Biochemist: The starting design is an antibody Fv against the bacterial UPF0235 protein A2912_02605.

Target: MDILVKVIPRSSKTEIIEQKENFLKIHLKAAPEKGKANRELINFLANHFKVAKSQIEILKGLTSKNKMIRLIKNQ

Starting design: VH: EVKLEESGGGLVQPGRSMKLSCVASGFKKGVGWMNWVRQSPEKGLEWIAQILDPGFKKETYYSDSVKGRFTISRDDSKSSVYLQMKNLRSEDMGIYYCTWEKFLPINWGQGTSVTVSS VL: DVVMTQTPLSLPVSLGDQASISCRSSQSLKSGNGSYLLHWYLQKPGQSPKLLIHRGSNRASGVPDRFSGSGSGTDFTLKISRVEAEDLGVYFCSQGLNEPDTFGGGTKLELK

The predicted pose of the binder on its target:
């Protein structure tokens, strides 16, 4: 499942602030520095979808606020 | 399946303007975004501009080589994407492709040729 | 920007030969879960680029199994086990993991 994600870093709370079919807008507390925001995002999404962190792949937008995320499903 | 057709290319003098069009069909909502990629003998394949789908409020992005001169836009009622090119230079010459991208440009149009000649 | 370097620029072959094309990226293309987000395109004469292999080794729909991709980190290889006439053209590697999308300079596969 591929999901479009817009992240807003340096927020007071980590939370989903908008959700549509295949789209999430997410506030992250982490600063946008290399890896911090992405690690927080992966942790948050893993908890939200109740999956392992290894099932969440950033396909595009590694250094961008606009990301394409793959949730890997195993049958 | 996504199908893309470009048009609007041709011969243009330096400093003049040109508008390219791309008509898309088979498009699925909320998945992927649209790009213009150009191809020249000197620089090969070069990403030029991107417009995101409405879920990202149609945000636009440009390469440094065209920023301030080119404008990407879309008309969802016509399933169309446009590239307005102003103040054209000889280095803008090439074949311009419209692409649909998820995590890579998956679908490419046939391309439209832009020749900049004085 | 991530620089994609292809070698060779030109690869003359006879039909039936094995061909090998290299692509090197200036940064790792490893995703958060260990996948490698390197892609290959073939541009046949007079045509637009067509996706051949995505994510290092995954053949696109309709791509014959004589095409294989391998590699990791920053070093990637496309192999063609037996070159056919329809395989002639220019091969490009690309990445989109680290914006902007960037492409290799191309490798022209051509007859001797």
């Amino acid at each position: 499942m591929d999901i479009l994600v817009k992240v807003i870093p340096r927020s007071s709370k980590t939370e989903i602030i908008e959700q549509k079919e295949n789209f999430l807008k997410i506030h992250l507390k982490a600063a946008p520095e290399k890896g911090k925001a992405n690690r927080e995002l992966i942790n948050f999404l893993a908890n939200h979808f109740k999956v392992a962190k290894s099932q969440i792949e950033i396909l595009k937008g590694l250094t961008s606020k606009n990301k394409m995320i793959r949730l890997i499903k195993n049958q | 399946e996504v199908k893309l057709e470009e048009s609007g290319g041709g011969l243009v003098q330096p400093g003049r303007s040109m508008k390219l069009s791309c008509v898309a069909s088979g498009f699925k909502k909320g998945v992927g975004w649209m790009n213009w990629v150009r191809q020249s003998p000197e620089k090969g394949l070069e990403w030029i501009a991107q417009i995101l789908d409405p879920g990202f409020k149609k945000e636009t992005y440009y390469s440094d080589s065209v920023k301030g001169r080119f404008t990407i836009s879309r008309d969802d009622s016509k399933s169309s994407v446009y590239l307005q090119m102003k103040n054209l230079r000889s280095e803008d010459m090439g074949i311009y492709y419209c692409t649909w991208e998820k995590f890579l440009p998956i679908n490419w149009g046939q391309g439209t040729s832009v020749t900049v000649s004085s | 920007d991530v620089v994609m370097t292809q070698t060779p620029l030109s690869l003359p072959v006879s039909l039936g030969d094995q061909a090998s094309i290299s692509c090197r990226s200036s940064q790792s293309l490893k995703s958060g879960n260990g996948s490698y987000l390197l892609h290959w395109y073939l541009q046949k004469p007079g045509q637009s680029p067509k996706l051949l292999i995505h994510r290092g080794s995954n053949r696109a729909s309709g791509v014959p199994d004589r095409f294989s991709g391998s590699g990791s980190g920053t070093d990637f290889t496309l192999k063609i086990s037996r070159v056919e006439a329809e395989d002639l053209g220019v091969y490009f590697c690309s990445q989109g993991l680290n914006e902007p999308d960037t492409f290799g300079g191309g490798t022209k596969l051509e007859l001797k």

How does it sit on the target?

Structural biologist: Every structure and outcome here is computed, not measured. Numbering runs sequentially along each chain, with no antibody scheme.

Heavy-chain Phe56 lies against the target's Leu4, Val5, Lys6, Phe23 and Asn66, and heavy-chain Phe103 against its Leu59 and Met68. The light-chain loops follow the target strand carrying Glu57 and Lys60 into the loop beyond. Salt bridges join target Lys6 to heavy-chain Glu59, target Glu57 to light-chain Arg55, and target Lys60 to both heavy-chain Glu101 and light-chain Asp101.

Biochemist: What happens with heavy-chain glutamate 59 to tryptophan and light-chain leucine 97 to tryptophan?

Structural biologist: The mutant is a poorer predicted binder. Glu59 normally pairs with target Lys6, while Leu97 makes backbone hydrogen bonds with target Gly61 and Leu62. Lost charge or added bulk could be responsible, but the mutant cannot be placed reliably enough to tell.

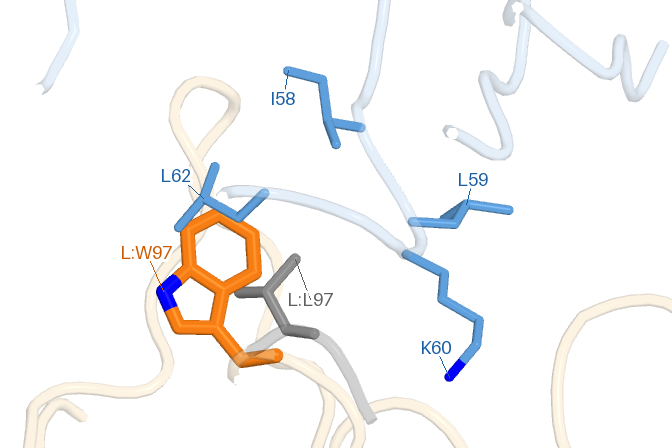
Light-chain leucine 97 to tryptophan, overlaid on the earlier pose near target Leu59, Lys60 and Leu62, with the old side chain gray, the new one orange and target residues blue. These views use one predicted model apiece and draw its polar contacts as dashes; the text follows the consensus of the predictions, so the two can differ.

Biochemist: And heavy-chain glycine 32 to proline with light-chain aspartate 101 to asparagine?

Structural biologist: That is a large predicted loss. Asparagine removes a charge that pairs with target Lys60. Gly32 has no stable target contact, though proline might distort its loop. With no trustworthy pose, either explanation remains open.

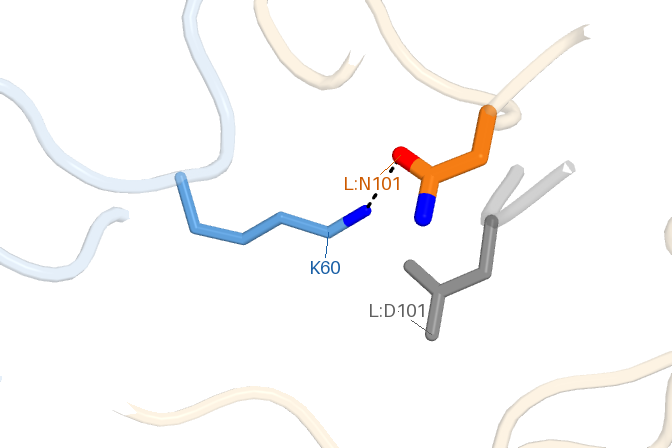
Light-chain aspartate 101 to asparagine, beside target Lys60.

Biochemist: What about light-chain glycine 32 to asparagine?

Structural biologist: The modelled interaction gets stronger, making this the best design so far. Glycine has no lasting contact, whereas asparagine rests against target Ile42 and Ile58 and hydrogen bonds to the backbone of Ile56 and Ile58. An amide can both donate and accept hydrogen bonds, which probably suits this exposed strand.

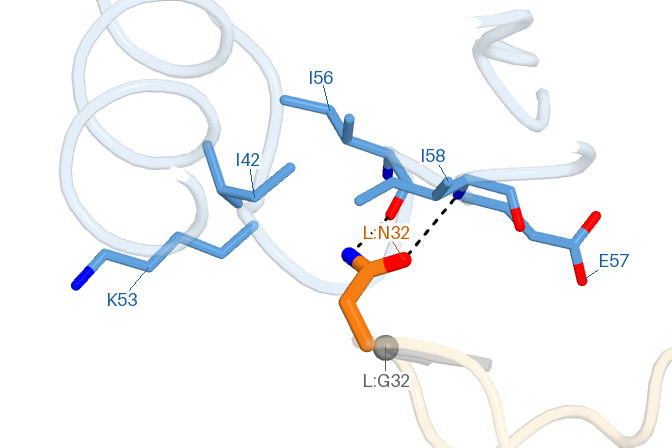
Light-chain glycine 32 to asparagine, with target Ile42, Ile56 and Ile58.

Biochemist: On that background, what does light-chain aspartate 101 to lysine do?

Structural biologist: It gives a predicted loss. The salt bridge to target Lys60 is replaced by two positive charges close together. As the only change, it suggests that this position prefers an acid, and aspartate stays.

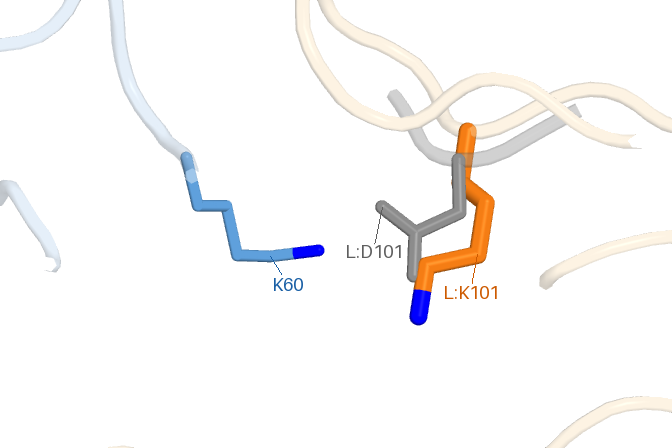
Light-chain aspartate 101 to lysine, beside target Lys60.

Biochemist: How about heavy-chain leucine 52 to threonine with light-chain glycine 96 to glutamate?

Structural biologist: The modelled interaction gets much weaker. The shorter threonine loses leucine's contact with target Asn66. Glutamate, like the glycine, only grazes target Leu59 and Lys60, and it forms no salt bridge. An unpaired charge at the interface may be costly, but the two effects cannot be separated.

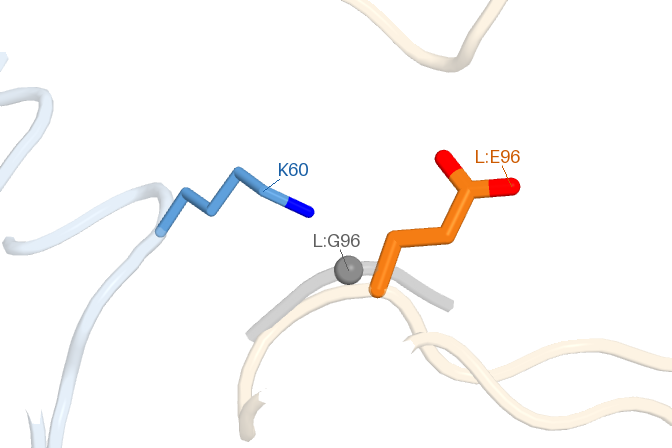
Light-chain glycine 96 to glutamate, near target Lys60.

Biochemist: And heavy-chain aspartate 53 to asparagine?

Structural biologist: Predicted binding is essentially unchanged, so aspartate remains. Either residue just brushes target Leu4, and the charge seems to matter little there.

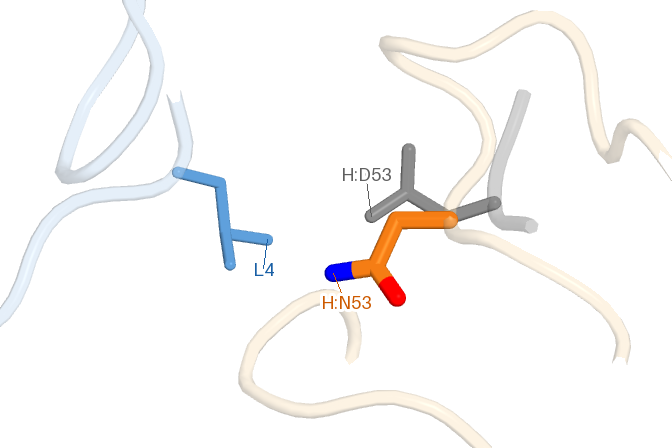
Heavy-chain aspartate 53 to asparagine, near target Leu4.

Biochemist: What comes of light-chain serine 35 to arginine with light-chain glycine 96 to isoleucine?

Structural biologist: A predicted gain, and both changes carry forward. Arginine turns a hydrogen bond with target Glu57 into a salt bridge. Ile96 settles against target Lys60 and makes a backbone hydrogen bond to Gly61, while neighbouring light-chain Leu97 gains one to target Thr63. Isoleucine may suit the hydrocarbon stem of that lysine, although the gain belongs to the pair.

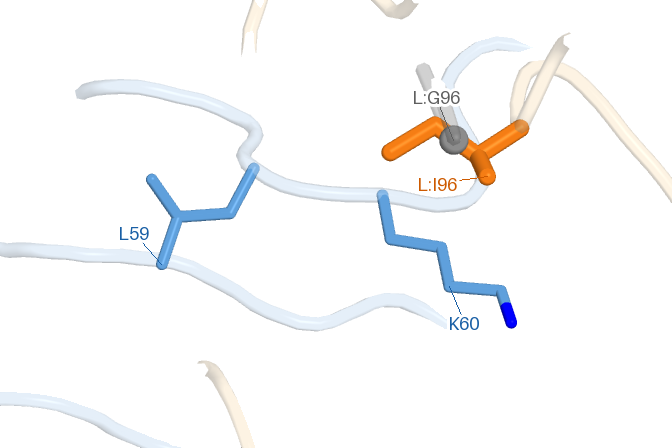
Light-chain glycine 96 to isoleucine, with target Leu59 and Lys60.

Biochemist: What about heavy-chain phenylalanine 103 to isoleucine with light-chain leucine 37 to tyrosine?

Structural biologist: This is a poorer predicted binder than the best design so far. Phe103 covers target Asp2, Ile3, Leu4 and Met68, whereas isoleucine only skims Asp2 and Arg70. Tyr37 adds a hydrogen bond to target Glu57 but gives up Leu62, and the recently gained backbone bonds to target Gly61 and Thr63 disappear. The losses plausibly outweigh the new contacts.

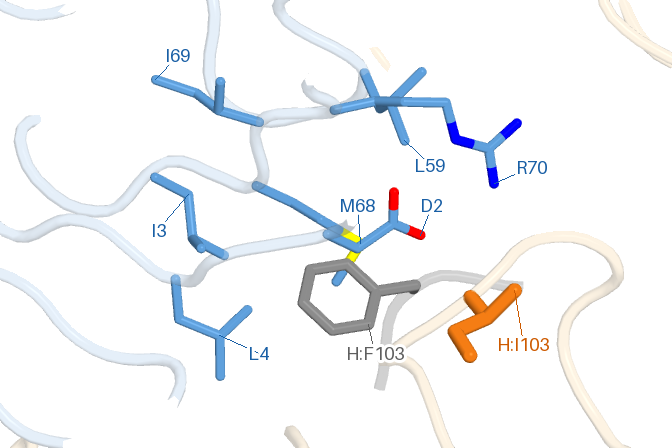
Heavy-chain phenylalanine 103 to isoleucine, among target Asp2, Ile3, Leu4, Met68 and Arg70.

Biochemist: And heavy-chain glycine 55 to asparagine with light-chain aspartate 101 to glutamate?

Structural biologist: The modelled interaction stays about level, and the mutant is set aside. Asn55 leans on target Phe23, which glycine hardly reaches, and glutamate preserves the salt bridge with target Lys60. Both changes could be neutral, or they could offset each other.

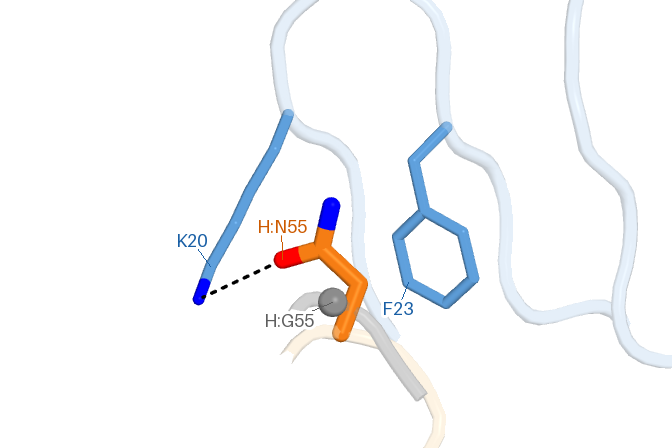
Heavy-chain glycine 55 to asparagine, near target Lys20 and Phe23.

Biochemist: How do heavy-chain lysine 102 to tyrosine and light-chain serine 31 to asparagine fare?

Structural biologist: They make a better predicted binder, and both are kept. Tyrosine hydrogen bonds to target Asn22, where lysine has no consistent partner. Asn31 retains serine's bond to the backbone of target Ile58 and adds one to Glu57, although light-chain Asn33 trades its own bond there for one to the backbone of target Ser54. Either change could supply the gain.

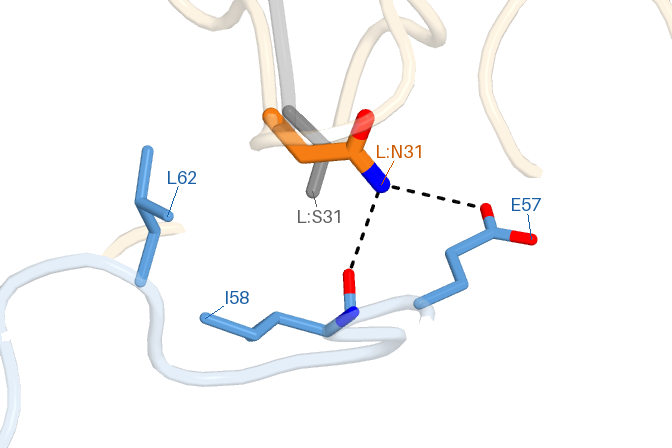
Light-chain serine 31 to asparagine, with target Glu57, Ile58 and Leu62.

Biochemist: What does heavy-chain glycine 55 to asparagine do alone?

Structural biologist: It strengthens the modelled interaction and joins the best design so far. Asparagine again turns a glancing contact with target Phe23 into close packing, and heavy-chain Glu101 picks up target Met68. The light-chain glutamate in the earlier pair may mask this benefit, but the background also differs.

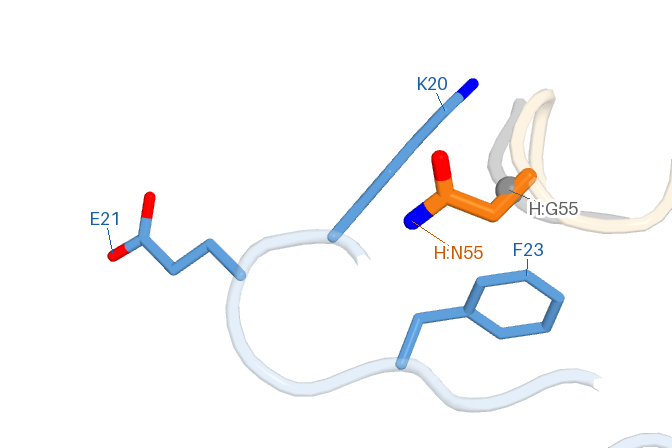
Heavy-chain glycine 55 to asparagine, near target Lys20, Glu21 and Phe23.

Biochemist: What about heavy-chain lysine 28 to tyrosine with heavy-chain phenylalanine 56 to isoleucine?

Structural biologist: The result is a predicted loss. Lys28 forms a salt bridge with target Glu21, and tyrosine finds no steady replacement. Ile56 holds on to target Leu4 and Phe23 but misses Val5, Lys6 and Asn66. Both the lost charge pair and the smaller footprint may contribute.

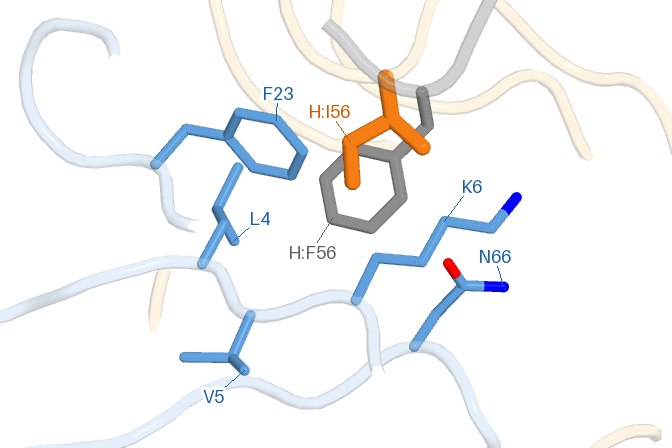
Heavy-chain phenylalanine 56 to isoleucine, among target Leu4, Val5, Lys6, Phe23 and Asn66.

Biochemist: And light-chain arginine 35 to lysine?

Structural biologist: There is no appreciable predicted difference, so arginine stays. Lysine scarcely reaches target Glu57, and the salt bridge goes. That bridge therefore seems dispensable, perhaps because light-chain Arg55 also pairs with the same glutamate.

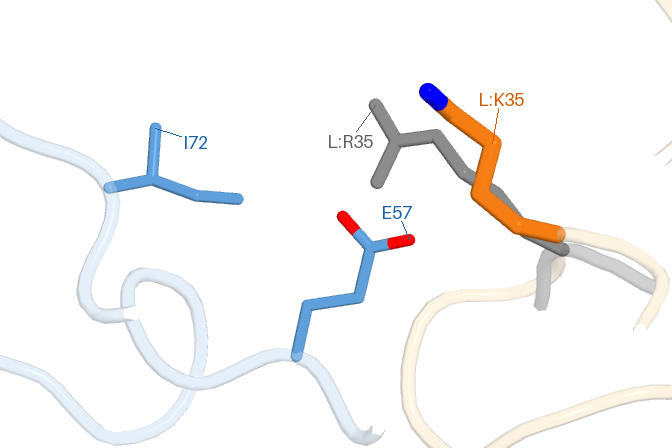
Light-chain arginine 35 to lysine, with target Glu57 and Ile72.

Biochemist: What happens with heavy-chain phenylalanine 103 to leucine?

Structural biologist: The modelled interaction gets weaker. Leucine still meets target Asp2, Leu4 and Met68 but loses Ile3 and Leu59. This single change suggests that being hydrophobic is not enough, and that the ring's breadth helps span the patch. The earlier isoleucine mutant fits that reading.

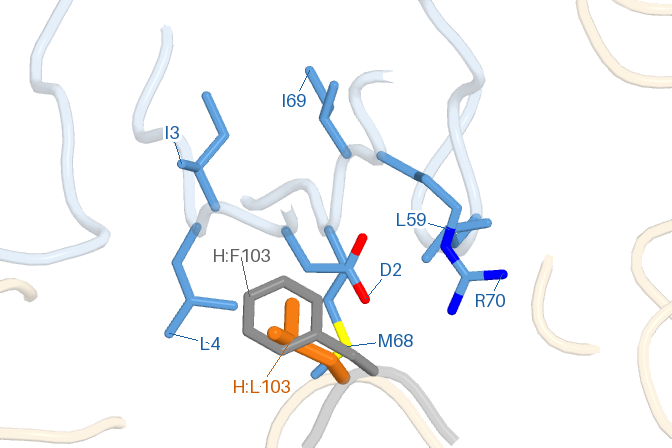
Heavy-chain phenylalanine 103 to leucine, among target Asp2, Ile3, Leu4, Leu59 and Met68.

Biochemist: How about heavy-chain phenylalanine 56 to leucine with light-chain leucine 37 to tyrosine?

Structural biologist: That mutant is a poorer predicted binder. Leu56 loses target Leu4 and Val5. Tyr37 keeps leucine's packing and bonds to the backbone of target Ile58, but light-chain Asn31 and Asn33 lose their bonds to the target backbone at Ile58 and Ile56. Tyrosine may disturb its neighbours, though it only ever appears alongside the removal of a phenylalanine.

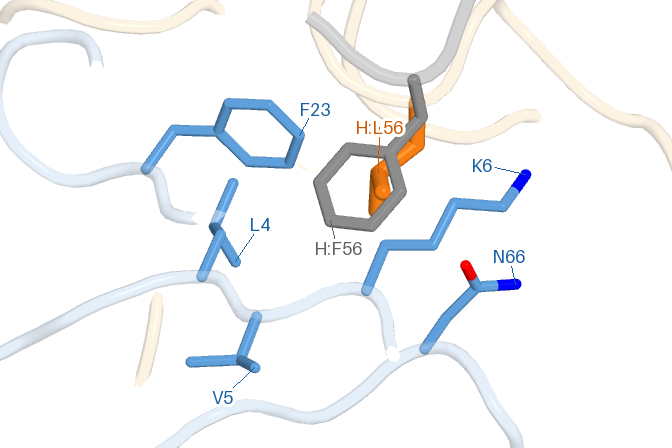
Heavy-chain phenylalanine 56 to leucine, among target Leu4, Val5, Lys6, Phe23 and Asn66.

Biochemist: And heavy-chain glutamate 59 to glycine?

Structural biologist: It brings a predicted loss. The salt bridge to target Lys6 vanishes, and glycine offers no stable contact instead. The tryptophan mutant also lacks this acid, so the charge is probably what counts.

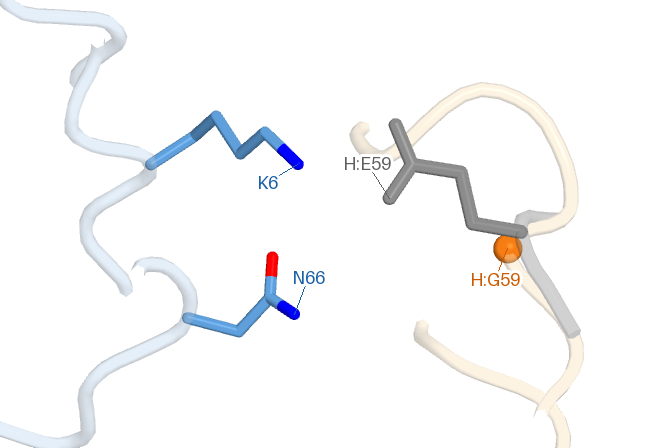
Heavy-chain glutamate 59 to glycine, near target Lys6 and Asn66.

Biochemist: Which design comes out best overall?

Structural biologist: The one with heavy-chain Asn55 and Tyr102 and light-chain Asn31, Asn32, Arg35 and Ile96. It is a far better predicted binder than the start, with a confidently modelled interface.

Its sequence is: VH: EVKLEESGGGLVQPGRSMKLSCVASGFKKGVGWMNWVRQSPEKGLEWIAQILDPNFKKETYYSDSVKGRFTISRDDSKSSVYLQMKNLRSEDMGIYYCTWEYFLPINWGQGTSVTVSS VL: DVVMTQTPLSLPVSLGDQASISCRSSQSLKNNNGRYLLHWYLQKPGQSPKLLIHRGSNRASGVPDRFSGSGSGTDFTLKISRVEAEDLGVYFCSQILNEPDTFGGGTKLELK

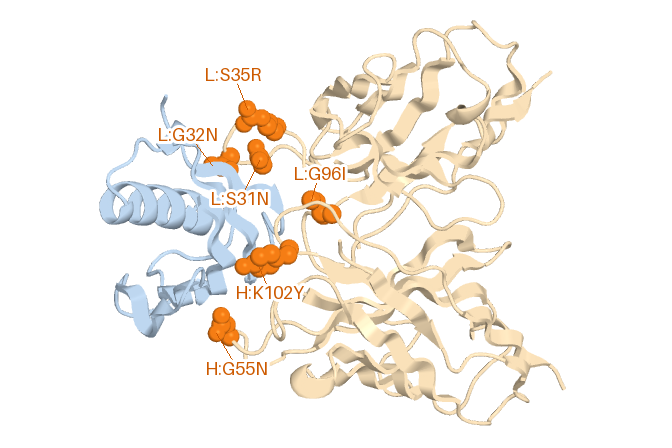
The whole final complex, with the target pale blue, the binder pale orange and side chains that differ from the start as orange spheres.

Biochemist: So what does this target want from a binder?

Structural biologist: The predictions favor broad aromatic rings at heavy-chain 56 and 103, covering the target surface around Leu4, Phe23, Leu59 and Met68. They favor acids facing its lysines: heavy-chain Glu59 for Lys6, and light-chain Asp101, alongside heavy-chain Glu101, for Lys60.

They also reward asparagine where glycine leaves a contact unmade, at light-chain 32 against the target backbone of Ile56 and Ile58, and at heavy-chain 55 against target Phe23. Light-chain Ile96 with Arg35, and light-chain Asn31 with heavy-chain Tyr102, are supported only as pairs, and lysine serves about as well at light-chain 35.

They argue against shrinking either phenylalanine to an aliphatic side chain, and against removing the acid at heavy-chain 59 or light-chain 101. Glutamate at light-chain 96, threonine at heavy-chain 52 and tyrosine at light-chain 37 deserve caution too, although none appears alone.